User: How does this starting minibinder sit on its target, a pectinesterase inhibitor domain-containing protein from Striga?

Target: MAFSKTMAFLVALACLLSYSEAGRPIISQSGTSLVVQVCSNTTDAKYCKHALFSDSRAASADSVVLAYIANGLAYNKARENLGLIQTRINSWGNDMPNILAGFKACQESYTKAGQAMMEVLGNLDSETYCGFDQLAAMAENEIMACDNGFGQAPSPMAKENGDMLKLVNICSVVATLFSDSN

Starting binder: MKKRKFKSPEERREYYRLAQKLSLEFTAKKKAEYEAENGEDDDDLEEFYEQVSPEFEEFLDELL

The two are predicted to dock like this:
């Protein structure tokens, strides 16, 4: 049984346990003021503004479009980092087995984080506005597991994981714009 | 942005996946053009992004 099937089941169960109806956007605000409000609640407001405004839609986005932007950026970054991880695995050989094992663990972590972000995007597609908070938290935990799994500080992935965690934090804050995101 | 109605979640997926790809590429292109003309000073970034958004909306409306 793949971990991603268990993750999907747990999120689906959470949506069922929360209520019989899917959540809904609770903020009518939109545009630049919504972006500024979201970013002021993140761990790095400057990073957040640069990230969200890299999408031309951000200046006119409502909560739903902003969720698409944030989770899309996080998904894209997870895919980029997964590609880097694969390159590292292919390059290291068996000469440094602890570092190679760390990258293989990160490969699993980034696969699961990417799947969590894709599930948010899928829920947005079906107008099922619940589980976003839990999915972002699951992604955060996977990235932290990757970072901690090397057994050294800074980890070989410290920069990439730091940026990924900032994106996932944006996703967490955006999740609070919906009624089921406690 | 123009409000859209979708026949299915699949149609909505196709639209938003394409829209994000295009909007990221559009901003990157406009930023590169702006920096080639004006240098890499970041002082006016918010104003720049606000100017780009209506241009992108027109582009997207033409594409559907």
């Amino acid at each position: 049984m793949a971990f991603s099937k268990t993750m999907a089941f747990l999120v689906a169960l959470a949506c069922l346990l929360s209520y019989s109806e899917a959540g809904r956007p609770i903020i009518s605000q939109s545009g630049t003021s919504l972006v500024v409000q979201v970013c002021s609640n993140t761990t790095d407001a400057k990073y957040c503004k640069h990230a969200l405004f890299s999408d031309s839609r951000a200046a006119s986005a409502d909560s739903v479009v902003l969720a698409y932007i944030a989770n899309g950026l996080a998904y894209n970054k997870a895919r980029e980092n997964l590609g880097l991880i694969q390159t590292r695995i292919n390059s290291w050989g068996n000469d440094m087995p602890n570092i190679l094992a760390g990258f293989k663990a990160c490969q699993e972590s980034y696969t699961k984080a990417g799947q969590a972000m894709m599930e948010v995007l899928g829920n947005l597609d079906s107008e099922t506005y619940c589980g976003f908070d839990q999915l972002a938290a699951m992604a955060e935990n996977e990235i932290m597991a990757c970072d901690n799994g090397f057994g050294q500080a800074p980890s070989p992935m410290a920069k990439e994981n730091g940026d990924m965690l900032k994106l996932v934090n944006i996703c967490s804050v955006v999740a609070t714009l919906f009624s089921d995101s406690n | 942005m123009k409000k859209r109605k979708f026949k299915s979640p699949e149609e909505r997926r196709e639209y938003y996946r394409l829209a994000q790809k295009l909007s990221l590429e559009f901003t990157a292109k406009k930023k590169a053009e702006y920096e080639a003309e004006n240098g890499e000073d970041d002082d006016d970034l918010e104003e720049f992004y606000e100017q780009v958004s209506p241009e992108f909306e027109e582009f997207l409306d033409e594409l559907l």

Model: Every structure and outcome here comes from computation, not experiment. The binder lays two helices against the target. On the first, R12 and R13 form salt bridges with target E127 and D125, Y16 rests on target Y68, and Q20, S23, L24 and T27 meet the target around D55, S56 and L73. On the second, Y49 leans on target F53, and F56 on target S56 and R57.

User: What happens with the binder replacements Y to L at position 16 and E to H at position 50?

Model: The variant ranks far lower, so the start remains the incumbent, the best design so far. Leucine removes the ring lying on target Y68, and histidine replaces a glutamate that hydrogen-bonds to target T32. No reliable binding mode emerges, and either change could be responsible.

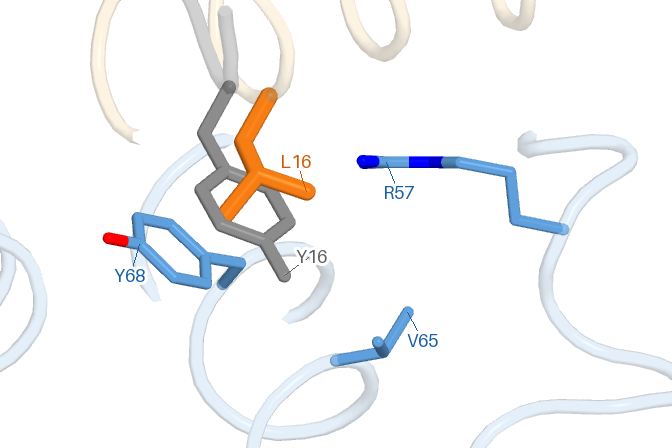
Y to L at position 16 near target R57, V65 and Y68, with the old side chain gray, the new one orange and target residues blue. These views use one predicted model apiece and draw its polar contacts as dashes; the text follows the consensus of the predictions, so the two can differ.

User: What about E to D at position 46, Y to M at position 49 and E to D at position 57?

Model: This step underperforms badly in silico. E46 only grazes target K49, but Y49 lies against target F53 and E57 hydrogen-bonds to target S60. Losing the ring or shortening that reach may explain why the binder's placement becomes uncertain.

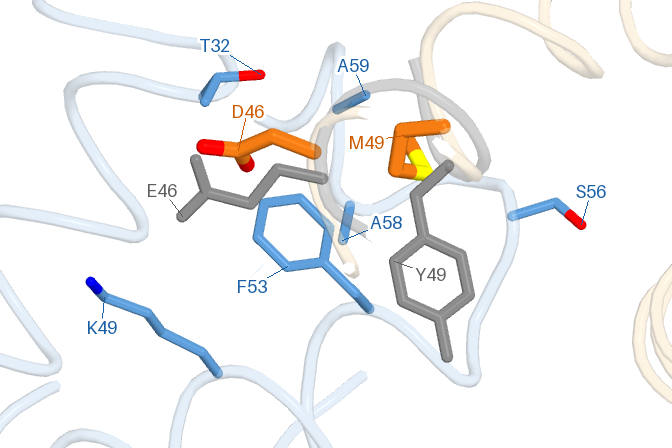
Y to M at position 49 and E to D at position 46, overlaid on the earlier pose near target T32, K49 and F53.

User: And A to H at position 19, D to P at position 42 and E to L at position 46?

Model: Together they are predicted to be deleterious. H19 still touches target R57, P42 loses a faint contact with target H50, and L46 now meets target F53. Binder E57 also loses its hydrogen bond to target S60. The new hydrophobic contact apparently cannot offset the other changes.

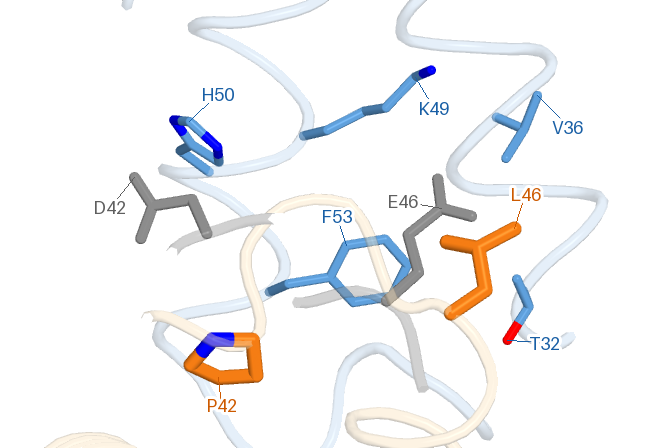
E to L at position 46 and D to P at position 42, with target K49, H50 and F53.

User: How do Y to W at position 16, Y to F at position 49 and V to H at position 52 fare?

Model: Predicted affinity is much lower, and the complex cannot be modelled with confidence. The residues that faced target Y68 and F53 stay aromatic, so rings alone do not guarantee a fit. Tryptophan's bulk, the missing hydroxyls or a larger residue beside target S56 could each matter.

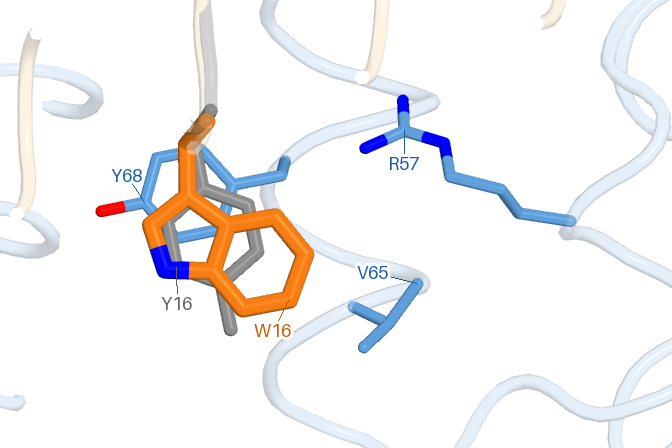
Y to W at position 16, with target R57, V65 and Y68.

User: Take L to R at position 24, Y to F at position 49 and S to D at position 53.

Model: That combination ranks far below the incumbent, with no dependable pose. L24 nestles against target S54, D55 and L73, and S53 hydrogen-bonds to the backbone of target S56. Charges may be hard to accommodate in these close quarters, though the hydroxyl lost at position 49 cannot be excluded.

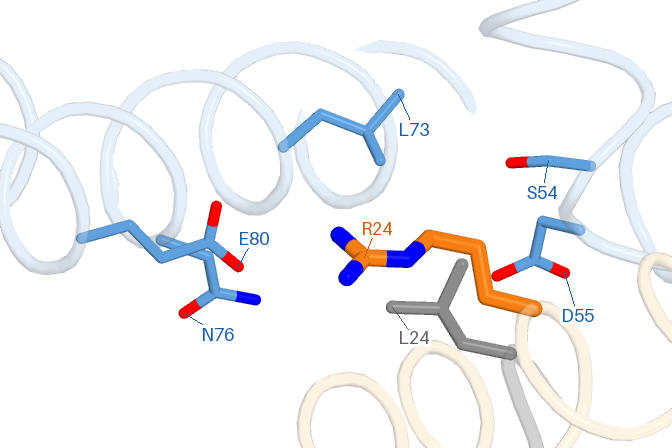
L to R at position 24, with target S54, D55 and L73.

User: What about S to G at position 23 and E to D at position 35?

Model: The pair outperforms the start in silico and becomes the incumbent. Glycine gives up serine's hydrogen bonds to target D55 and R57, but forms a backbone-to-backbone one with target S56. Binder T27 adds a backbone bond to that same serine, and binder M1 reaches target S60. Removing the side chain plausibly lets the helix settle closer. Position 35 stays out of contact, but its contribution is not isolated.

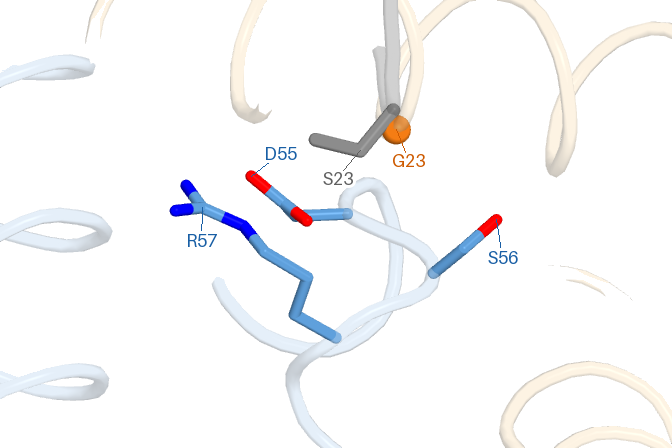
S to G at position 23, with target D55, S56 and R57.

User: What do R to Y at position 12 and S to E at position 53 do?

Model: They are predicted to be strongly deleterious. R12 hydrogen-bonds to target Y68, Y129 and the L124 backbone while pairing with E127, a network tyrosine is unlikely to reproduce. Glutamate may also crowd the spot where the small S53 meets target S56, A59 and S60. The variant finds no convincing placement.

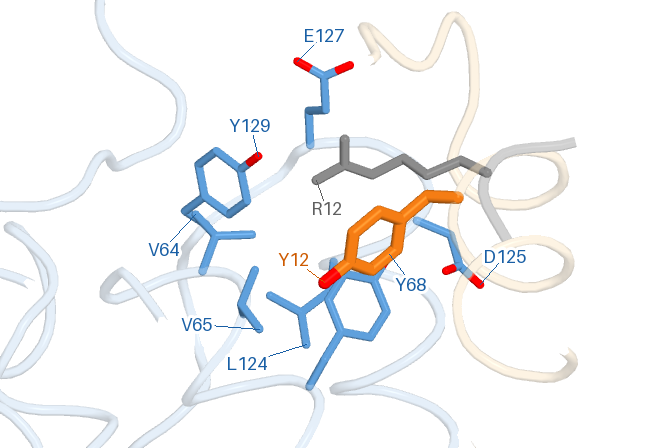
R to Y at position 12, overlaid on the earlier pose with target Y68, L124, E127 and Y129.

User: And L to I at position 24, F to I at position 56 and E to K at position 57?

Model: This step ranks much lower and leaves the pose unresolved. Isoleucine branches nearer the backbone than leucine, which may spoil the fit against target L73. It also lacks the flat face that F56 offers target S56 and R57, while lysine reverses the charge beside target S60.

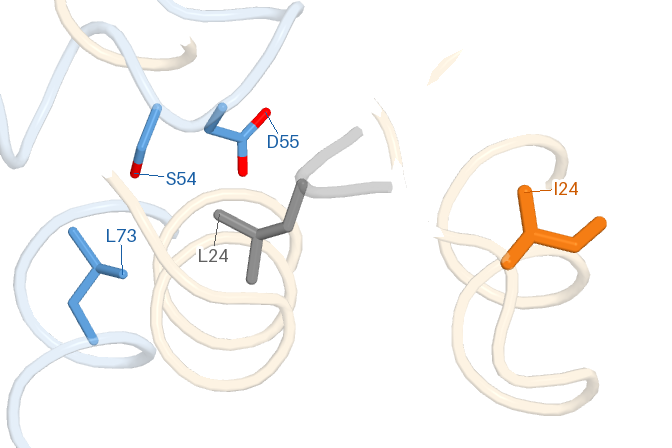
L to I at position 24, overlaid on the earlier pose with target S54, D55 and L73.

User: Consider Q to R at position 20, T to R at position 27 and S to Y at position 53.

Model: Predicted affinity is far lower. Q20 hydrogen-bonds to the backbone of target I69 and sits against G72, while T27 and S53 both bond to target S56. Three larger side chains probably obstruct this close approach, although without a trustworthy pose no particular clash can be identified.

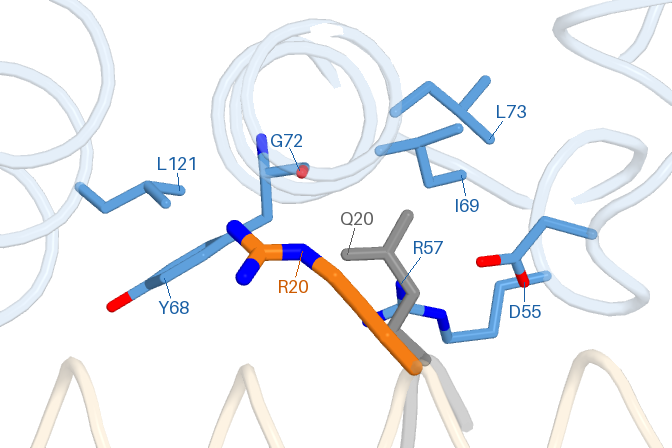
Q to R at position 20, overlaid on the earlier pose with target D55, I69 and G72.

User: What about V to S at position 52 and E to V at position 57?

Model: The variant underperforms by a wide margin in silico, with no clear binding mode. V52 only brushes target S56, and valine cannot make E57's hydrogen bond to target S60. That seems little to explain so large a drop; both new residues also favor helices less, which might contribute.

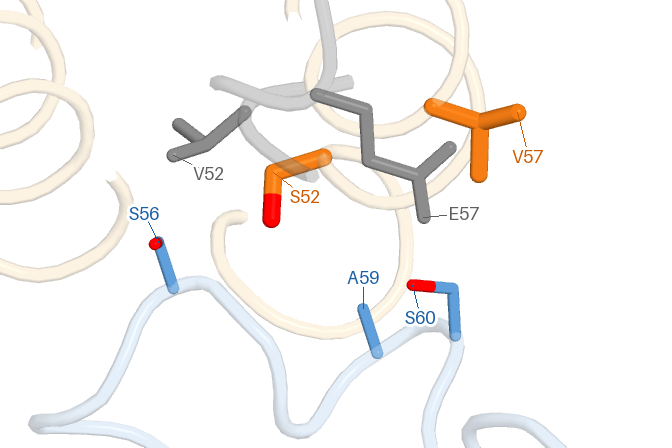
E to V at position 57 and V to S at position 52, with target S56, A59 and S60.

User: How about Q to M at position 20, F to Y at position 56 and E to K at position 57?

Model: These rank far lower, and the binder's position is uncertain. Methionine lacks the amide that bonds to the backbone of target I69, tyrosine adds a hydroxyl near target S56, and lysine alters the partner of target S60. Their effects cannot be separated.

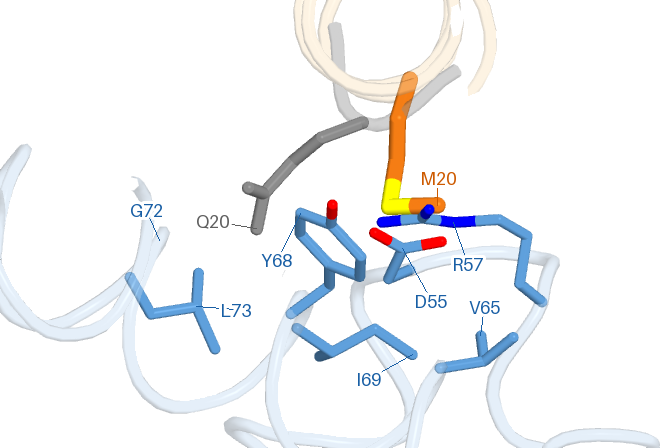
Q to M at position 20, overlaid on the earlier pose with target Y68, I69 and G72.

User: And R to E at position 12, E to Q at position 46 and F to Y at position 56?

Model: The set is predicted to be highly deleterious. The binder shifts, and E12 loses arginine's entire network, plausibly repelled by target D125 and E127. Binder P9 and R13 lose their contacts too, and binder R17 lands near the like-charged target R79. Q46 gains a hydrogen bond to target T32, and Y56 bonds to the backbone of target S54 and S56, but these do not compensate.

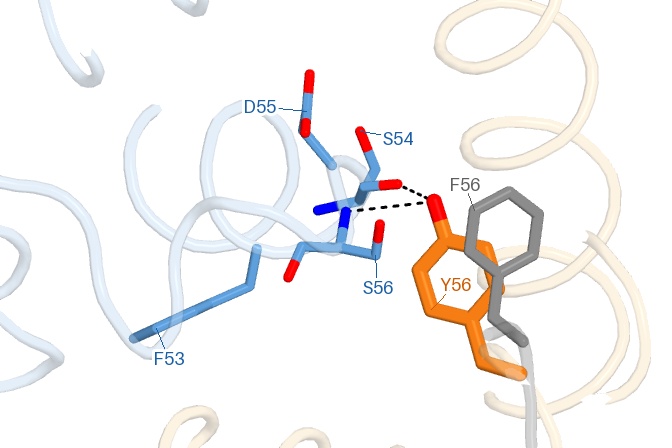
F to Y at position 56, with the old binder overlaid on the new pose near target S54, D55 and S56.

User: What comes of R to H at position 12, Y to F at position 16 and D to L at position 42?

Model: Predicted affinity is again much lower, without a credible pose. Histidine is shorter than arginine and mostly uncharged, so it probably cannot sustain the network around target E127. The hydroxyl removed beside target Y68 and the change to D42, which skims target H50, may add to the loss.

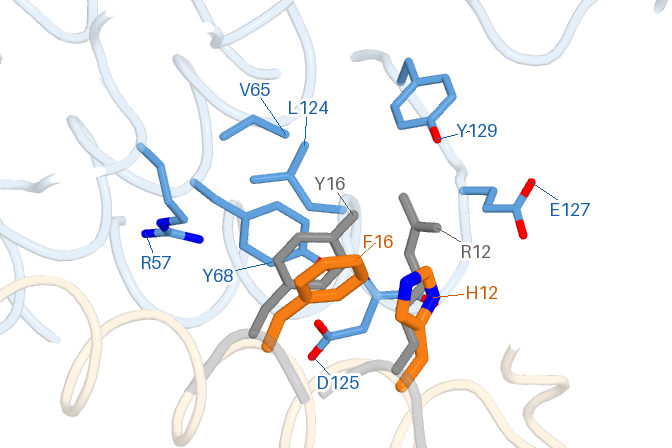
R to H at position 12 and Y to F at position 16, overlaid on the earlier pose with target Y68, E127 and Y129.

User: What about K to R at position 2, Y to F at position 15 and K to V at position 21?

Model: This step ranks higher and becomes the incumbent. None of the three positions consistently touches the target, before or after. Binder V52 now packs against target S56, while binder E57 loses its bond to target S60, so that bond appears dispensable. The contacts do not explain the gain.

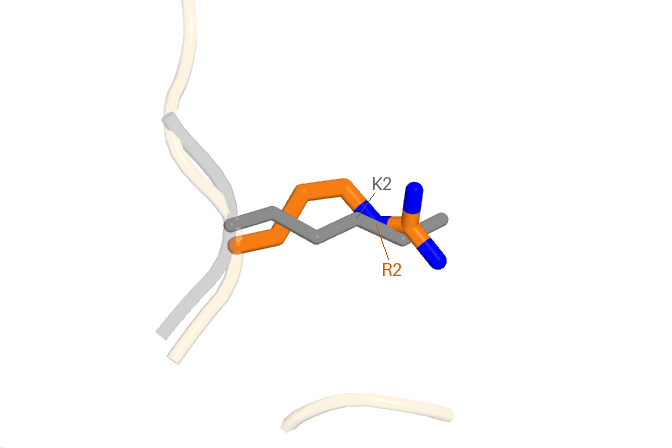
K to R at position 2, with no target residue close enough to draw.

User: And E to I at position 14, P to E at position 54 and F to L at position 59?

Model: They are predicted to be beneficial and are carried forward. These positions also lie off the interface, though binder S53 picks up contact with target A59. Removing a proline may steady the second helix, but no single replacement can be credited.

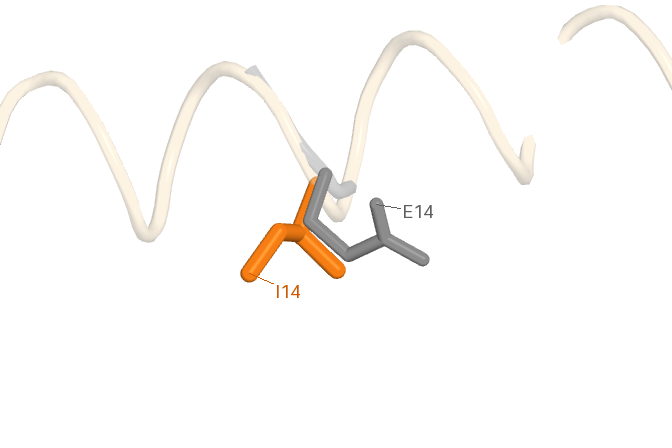
E to I at position 14, with no target residue near enough to show.

User: Which design is best overall, and what does this target want?

Model: The best combines the three accepted steps and ranks far higher than the start, with a confidently predicted interface.

Final binder: MRKRKFKSPEERRIFYRLAQVLGLEFTAKKKAEYDAENGEDDDDLEEFYEQVSEEFEELLDELL

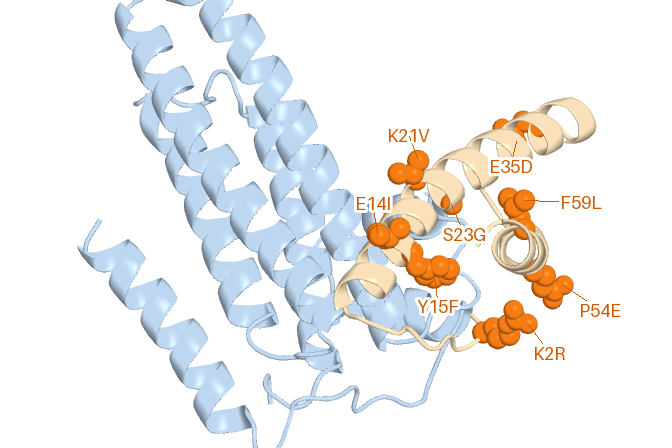
The final complex, with the target pale blue, the binder pale orange and side chains that differ from the start as orange spheres.

The predictions favor arginine at binder position 12, bonding to target Y68, L124 and Y129 beside the acidic D125 and E127. They favor glycine at 23 and small hydroxyl-bearing residues at 27 and 53, allowing a close approach to target S56. They also favor keeping binder Q20 against the target I69 backbone, L24 against target L73, Y16 on target Y68, Y49 on target F53, and F56 on target S56 and R57.

Because replacements come in groups, these preferences are inferences. The predictions argue against giving up the arginine at 12, adding bulk or charge around target S56, and assuming that similar hydrophobic side chains are interchangeable at the interface.